# Side-chain swaps in a minibinder against a Leptospira HNH endonuclease

A phenylalanine on a target helix lay at the heart of the site, where a loop and the second and third helices of a 72-residue minibinder converged. The target was an HNH endonuclease from Leptospira, or possibly one domain of it. All structures and binding outcomes described here were computed, not measured.

Target sequence: MAEKNKLTNKDGKFVFKASHFRELLAKQEYKCYITNRDLTPEVTFAEHIVPLRLGGTHCQNNICLVHEILYRMKRYHSIDEIVEMSADVINNLGNKYGYKITKTKKR

Starting binder: NESIRMMGMPPGDPRFRELMVREARREIREIMREARNGSREERREARREARQILQDLVDFLADMERMRRRAQ

Co-folded model of the target and the binder:
């Protein structure tokens, strides 16, 4: 059911609207999609889940809301790339800040 | 595309709201134009849709205020 994505402009392109923003906020319970940090109007950014460069489309199903810090760190990278980079940061520097991680079996 | 440009700004930016209002106005004008020569039922449906678009904007502003209160 492609209900709300039907509200495109005349040239057929999806236009991100207030209703879409509100729906995402409710779905995410006002928290960042990736980090689960609280969102405020000043630190909330919409971001493509699958980057456009990797074949993602500009549609509501491919948009989430994230915290500004995560938004600026992620740019056009995939979530997988961000997770891998974050793990590298923690593996190299995490002990200094009291953090450790373990990797589950995954390649 | 202005829809993609809004993804690069937070909703607390006044320009974000200006773009939302502009898009809503354009959408309402299109809906009313397409229904102008329609049946009574079609015109009534168009008015309902336009009111929903305006209500969505009002609800958006309310959501922004709720986000601020949650962060306090």
């Amino acid at each position: 059911m492609a209900e709300k994505n039907k509200l495109t402009n005349k040239d057929g392109k999806f236009v991100f609207k207030a209703s879409h923003f509100r729906e995402l906020l409710a779905k995410q319970e006002y928290k960042c999609y990736i980090t689960n940090r609280d969102l405020t109007p000043e630190v909330t950014f919409a971001e493509h889940i699958v980057p456009l460069r990797l074949g993602g489309t500009h549609c509501q199903n491919n948009i989430c809301l994230v915290h500004e810090i995560l938004y600026r760190m992620k740019r056009y990278h995939s979530i997988d790339e961000i997770v891998e980079m974050s793990a590298d940061v923690i593996n190299n520097l995490g002990n200094k800040y009291g953090y450790k991680i373990t990797k589950t079996k995954k390649r | 595309n202005e829809s993609i440009r809004m993804m690069g700004m937070p909703p607390g930016d006044p320009r974000f709201r200006e773009l939302m209002v502009r898009e809503a106005r354009r959408e309402i004008r299109e809906i009313m134009r397409e229904a102008r020569n329609g049946s009574r039922e079609e015109r009534r449906e168009a008015r309902r849709e336009a009111r929903q678009i305006l209500q969505d904007l009002v609800d958006f502003l309310a959501d922004m205020e709720r986000m601020r209160r949650r962060a306090q």

Each trial modified the running best, initially the starting binder. Swaps were carried forward only when they improved predicted binding.

## The rim and the target helix around Phe21

Trial 1 made the swap Glu34Gln in binder helix 2, where the glutamate grazed target Lys10. The variant was predicted to grip the target about as firmly as the running best. The glutamine found no stable partner, and the peripheral charge appeared dispensable.

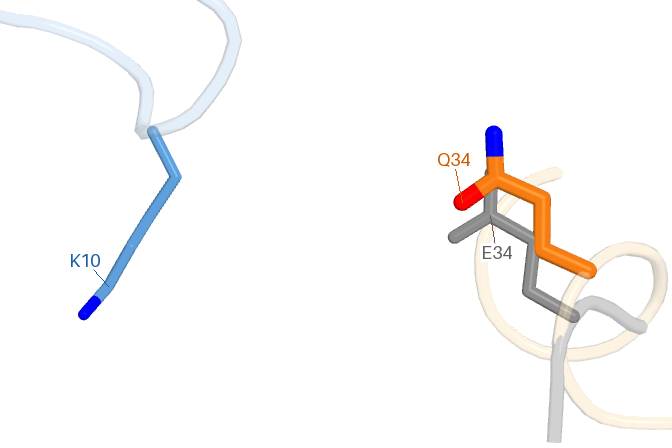
Glu34Gln beside target Lys10, with the old side chain in gray, the new one in orange and target residues in blue. Only one of the repeated predictions is pictured each time, with dashes for its possible hydrogen bonds; the description keeps to bonds found in a majority of the models.

Trial 2 introduced Arg70Leu in helix 3. The arginine lay against target Tyr30, formed a salt bridge with Asp38 and approached the like-charged Lys31. With this swap, predicted affinity held roughly steady. Leucine kept only the Tyr30 contact, so the lost attraction and the relieved repulsion may have cancelled.

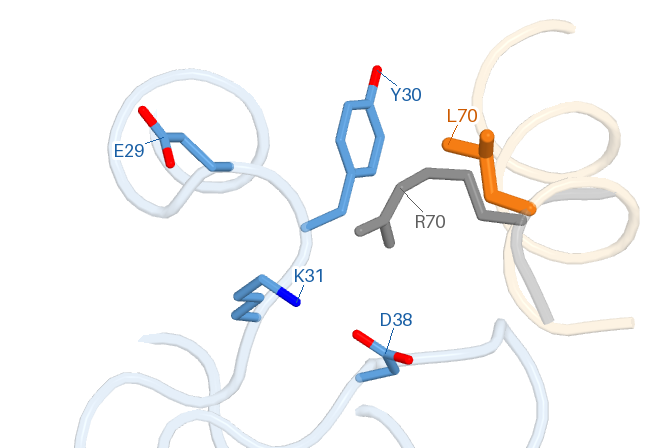
Arg70Leu with target Glu29, Tyr30, Lys31 and Asp38.

Trial 3 combined Met9Ser+Met20Leu+Arg68Glu. Binder Met9, in the loop, brushed target Thr44 and Phe45; Met20, in helix 2, rested on target Lys17 and Ala18; and Arg68, in helix 3, touched target Pro41 and paired with Glu42. Adding these swaps was expected to weaken binding. Positions 9 and 20 kept their partners, but Glu68 turned a salt bridge into a like-charge pairing, a plausible cause that was not tested alone.

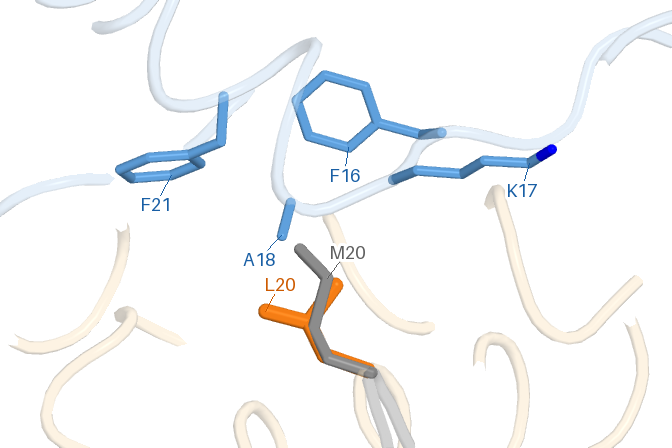
Met20Leu, one of the combined swaps, with target Phe16, Lys17, Ala18 and Phe21.

Trial 4 isolated Met20Leu, again replacing the methionine on target Lys17 and Ala18. For this variant, the modelled interface bound better, and the swap was kept. Leucine met the same residues, while binder Ser3 gained a hydrogen bond to the backbone of target Phe14. The less flexible leucine may have cost less to hold in place. This suggested that the loss in trial 3 involved its companion swaps.

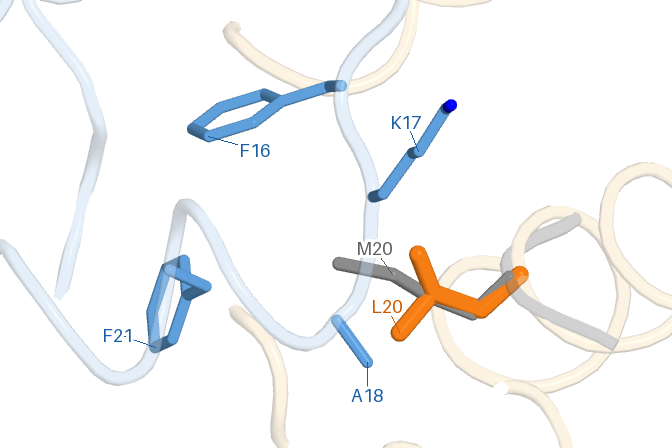
Met20Leu with target Phe16, Lys17, Ala18 and Phe21.

## The surfaces around target His58 and Arg22

Trial 5 joined Ile4Leu+Met9Ile+Asp59Leu. Binder Ile4, in helix 1, touched target His58; Met9 skimmed target Thr44 and Phe45; and Asp59, in helix 3, formed a salt bridge with target Arg22. Given these swaps, binding was expected to improve, and all were carried forward. Positions 4 and 9 kept their contacts. Leu59 gave up the salt bridge but retained the packing and backbone hydrogen bond to Arg22. Covering the arginine's aliphatic stem may have helped, although no single swap could be credited.

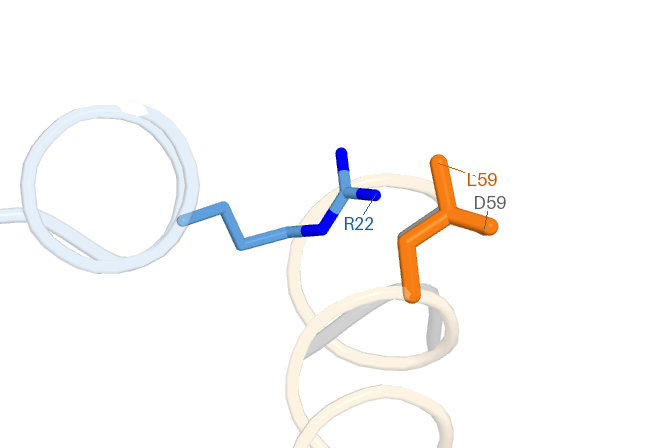
Asp59Leu beside target Arg22.

Trial 6 tested Ser3Leu in helix 1. The serine touched target Val15 and hydrogen-bonded to target His58 and the backbone of target Phe16. Of the two designs, the running best was the better predicted binder. Leucine met target Lys13 and Phe14 instead, and binder Leu4 lost contact with His58. The position probably needed a small side chain able to form hydrogen bonds.

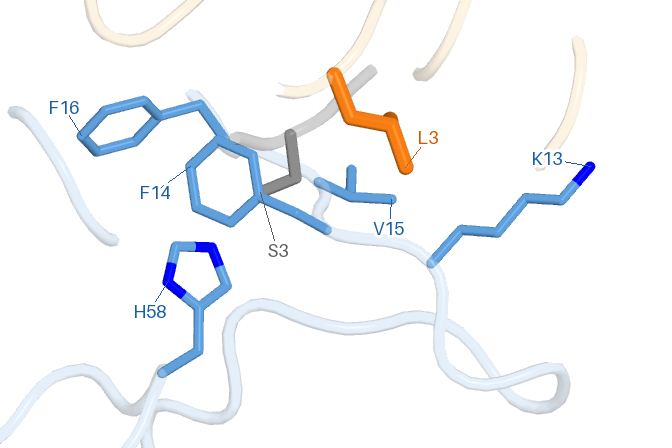
Ser3Leu with target Lys13, Phe14, Val15, Phe16 and His58.

Trial 7 made Leu59Gln, replacing the leucine that lay along target Arg22. This yielded a binder predicted to grip less firmly than the running best. Glutamine still touched Arg22, but the backbone hydrogen bond disappeared, as did binder Phe60's contact with that arginine. Together with trial 5, this suggested a preference for a nonpolar side chain here, despite the neighboring charge.

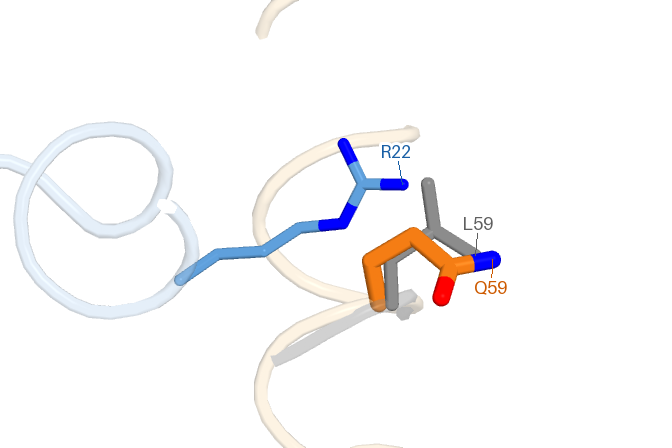
Leu59Gln beside target Arg22.

## Helix 3 and the edges of the site

Trial 8 introduced Arg66His in helix 3, where the arginine leaned on target Tyr30. When the binder carried histidine, its computed affinity stayed about level. The ring preserved the Tyr30 contact, although binder Asp63 lost its hydrogen bond to that tyrosine. A full positive charge seemed unnecessary here.

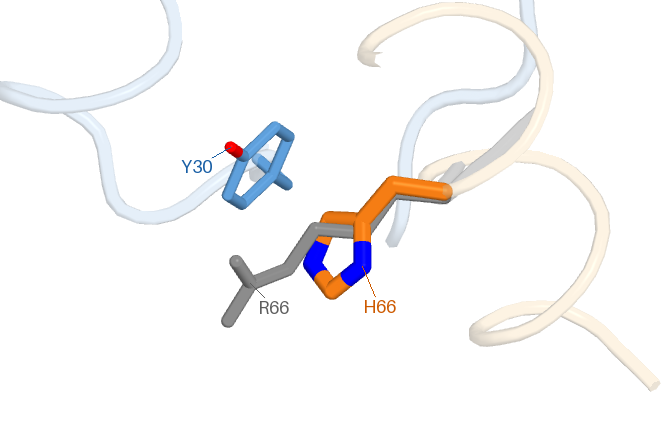
Arg66His beside target Tyr30.

Trial 9 made Phe60Trp, enlarging a helix 3 ring seated against target Ala18, Phe21 and Arg22. Adding it made little difference to predicted binding. Tryptophan kept those partners, and binder Arg66 gained a hydrogen bond to target Tyr30. The site apparently accommodated the larger ring without rewarding it.

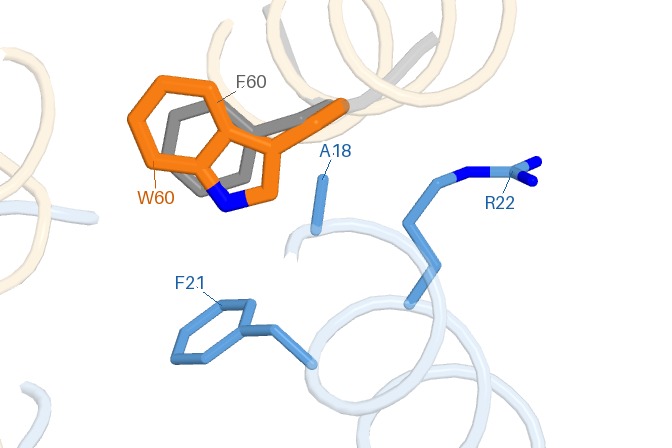
Phe60Trp with target Ala18, Phe21 and Arg22.

Trial 10 tested Glu34Asp, shortening a glutamate that now made only glancing contact with target Lys6. The modelled interface bound much as before. Aspartate had no persistent target contact, which, as in trial 1, suggested that position 34 lay outside the working interface.

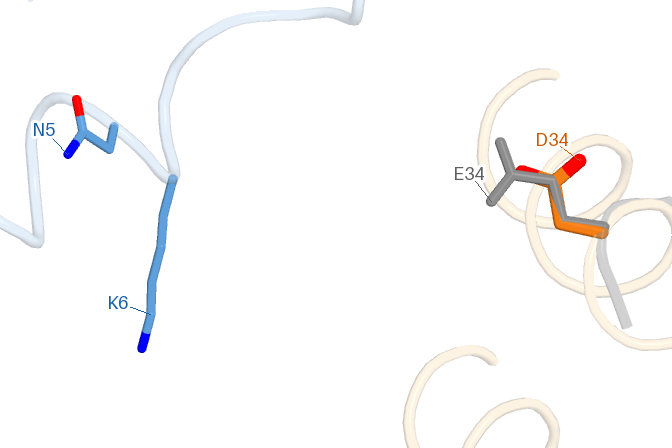
Glu34Asp with target Asn5 and Lys6.

Trial 11 combined Ile9Leu+Arg66Leu+Met67Leu. Binder Ile9 grazed target Thr44 and Phe45, Arg66 touched target Tyr30, and Met67 reached from helix 3 across target Leu25, Tyr30, Leu39, Thr40 and Pro41. Given these swaps, the expected binding was diminished. Leu9 remained marginal, Leu66 had no stable partner, and Leu67 no longer reached Leu39 or Thr40. Methionine's longer, unbranched chain may have filled this patch better, but the effects were not separated.

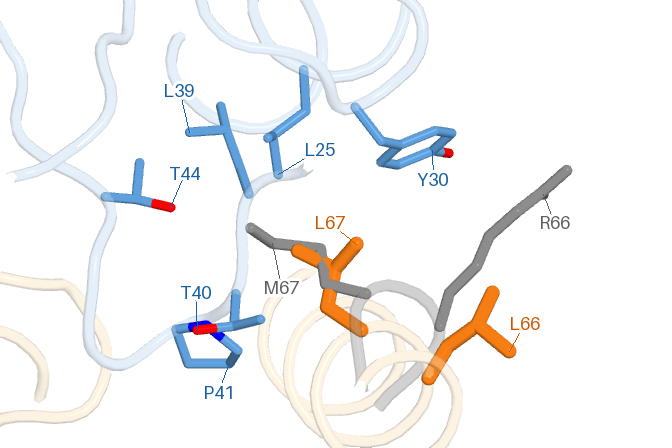
Arg66Leu+Met67Leu with target Leu25, Tyr30, Leu39, Thr40, Pro41 and Thr44.

## The loop at target Pro41 and the patch at target Ala18

Trial 12 made Pro11Ala in the binder loop, where proline nestled among target Phe21, Pro41 and Thr44. Of the two designs, the variant was the better predicted binder, and it became the running best. Alanine stayed against Phe21 and Thr44 and formed backbone-to-backbone hydrogen bonds with Pro41 and Thr44. Binder Asp63 also reached target Leu25. Proline lacks a backbone NH, so supplying one and relaxing the ring's constraint probably let the chains pair more closely.

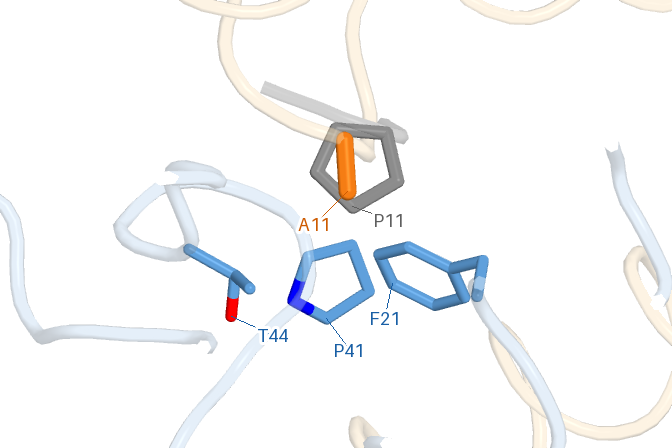
Pro11Ala with target Phe21, Pro41 and Thr44.

Trial 13 introduced Leu20Gln at the leucine covering target Lys17 and Ala18. The resulting binder was predicted to hold the target less firmly. Glutamine kept those contacts and added hydrogen bonds to the backbone of target Phe16 and Ala18. These bonds may not have repaid the cost of stripping water from a polar amide.

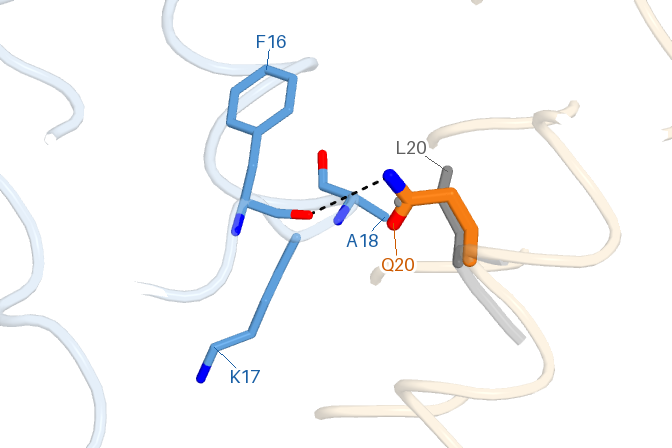
Leu20Gln with target Phe16, Lys17 and Ala18.

Trial 14 tested Gly12Arg, at a loop glycine whose backbone hydrogen-bonded to that of target Pro41. With arginine in place, predicted affinity fell. The new residue retained that bond and lay against target Pro41 and Glu42, but binder Ala11 lost its own backbone bond to Pro41. The added bulk probably disturbed the loop's fit.

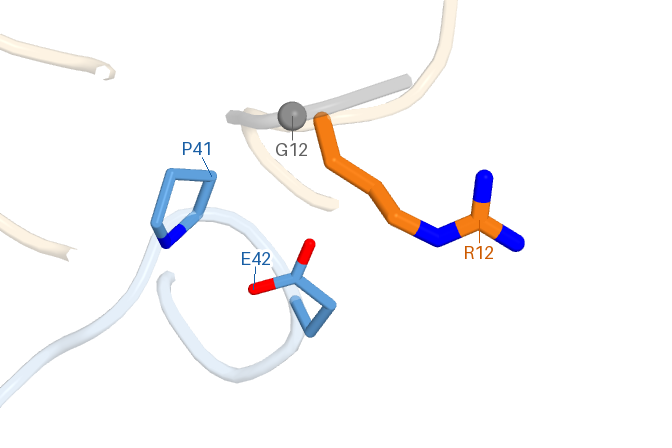
Gly12Arg with target Pro41 and Glu42.

Trial 15 made Leu20Pro, again changing the helix 2 contact with target Lys17 and Ala18. Adding proline was expected to make binding far weaker. It touched only Ala18, and contacts shifted well beyond the swap: binder Asp63 and Arg70 lost their salt bridges to target Arg22 and Asp38, respectively, while binder Asp56 paired with Arg22. Unable to donate a helical hydrogen bond, proline probably distorted helix 2 and its seating against helix 3.

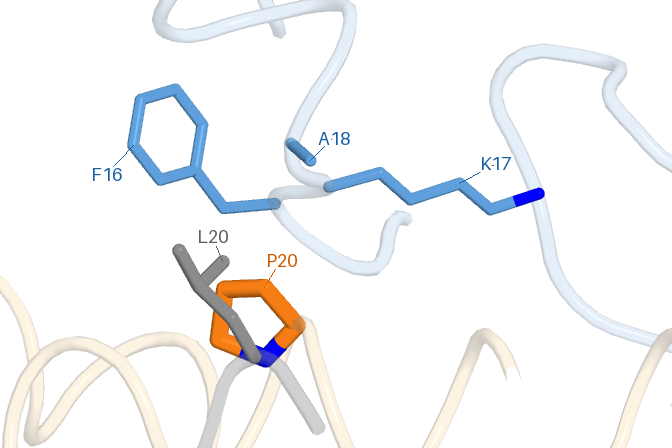
Leu20Pro with target Phe16, Lys17 and Ala18.

## Helix 1 and the central nonpolar contacts

Trial 16 combined Met7Asp+Pro10Asn+Leu59Asp. Binder Met7, in helix 1, sat among target Ala46, Glu47, His48, His58 and Ile63, with its backbone bonded to target Tyr71. Binder Pro10, in the loop, touched target Phe45, and Leu59 touched target Arg22. For this variant, the modelled interface bound worse. Asp7 merely brushed Tyr71, and binder Ser3 lost its contacts, although Asn10 bonded to the backbone of target Glu42 and Asp59 regained its salt bridge. Replacing an enclosed methionine with a short, charged residue was the likeliest cause, though the other swaps may have contributed.

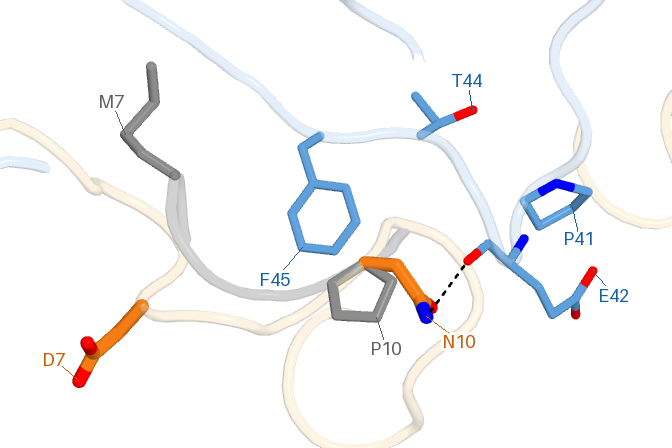
Met7Asp+Pro10Asn, with the old binder laid onto the new pose, near target Pro41, Glu42, Thr44 and Phe45.

Trial 17 introduced Met64Leu in helix 3, where methionine spanned target Phe21 and Pro41. Given this swap, the expected binding was essentially unaltered. Leucine met the same partners, suggesting that either nonpolar shape could serve.

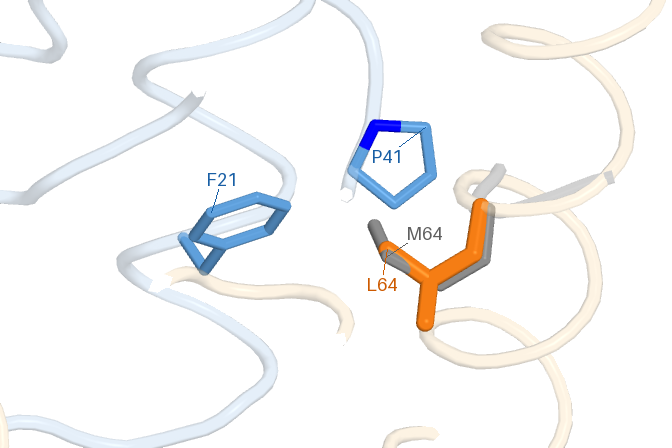
Met64Leu with target Phe21 and Pro41.

Trial 18 repeated Ser3Leu, now in a binder carrying Ala11. The serine still touched target Val15 and hydrogen-bonded to target Phe16 and His58. Between the variant and the running best, the prediction favored the running best. Leucine reached only target Phe14, and binder Met7 lost contact with His58. As in trial 6, losing the serine's hydrogen bonds probably unsettled helix 1.

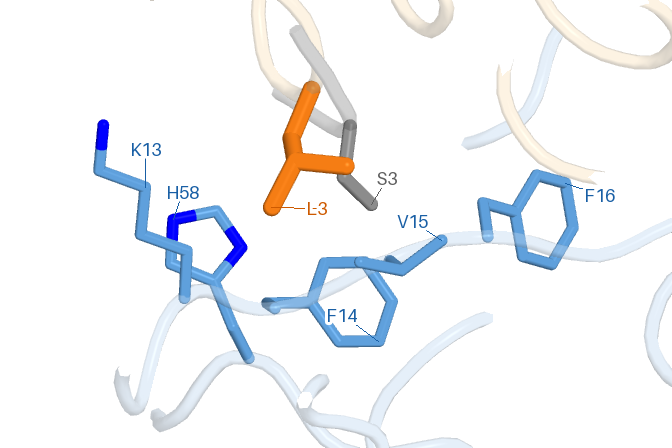
Ser3Leu with target Lys13, Phe14, Val15, Phe16 and His58.

## The whole interface

The best design overall came from trial 12 and carried Ile4Leu+Met9Ile+Pro11Ala+Met20Leu+Asp59Leu. It was predicted to bind far better than the starting binder, and its interface was modelled with confidence.

Final binder: NESLRMMGIPAGDPRFRELLVREARREIREIMREARNGSREERREARREARQILQDLVLFLADMERMRRRAQ

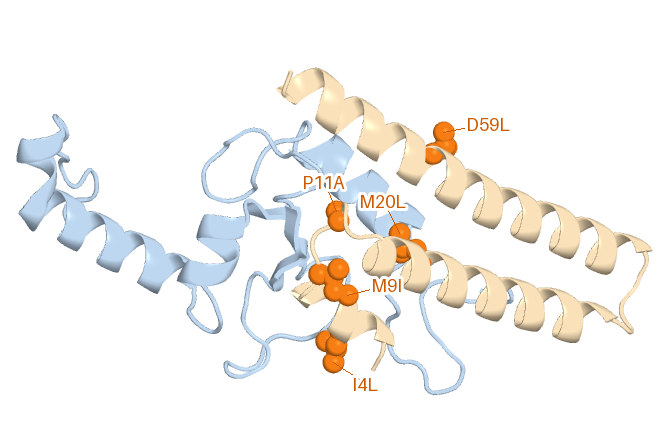
The final complex, with the target in pale blue, the binder in pale orange and side chains differing from the start as orange spheres.

The predictions favored a binder that combined nonpolar packing with close backbone pairing. The best-supported choices were serine at position 3 for hydrogen bonding, alanine at 11 and glycine at 12 for fitting the target's Pro41 loop, and leucines at 20 and 59 against target Lys17 and Arg22, respectively. Binder Met7 and Met67 appeared to be long nonpolar anchors, although each was changed only alongside other swaps. Around target Phe21, either aromatic residue tried at binder position 60 was acceptable, as was methionine or leucine at 64. Positions 34, 66 and 70 tolerated the single swaps tested.

The predictions disfavored leucine at 3, arginine at 12, glutamine at 20 or 59 and, most strongly, proline at 20. With less certainty, they also argued against acidic residues at 7 and 68. Extra hydrogen bonds or contacts were not enough in themselves, and the favored side chains were those that appeared to suit the local surface while preserving the backbone's fit.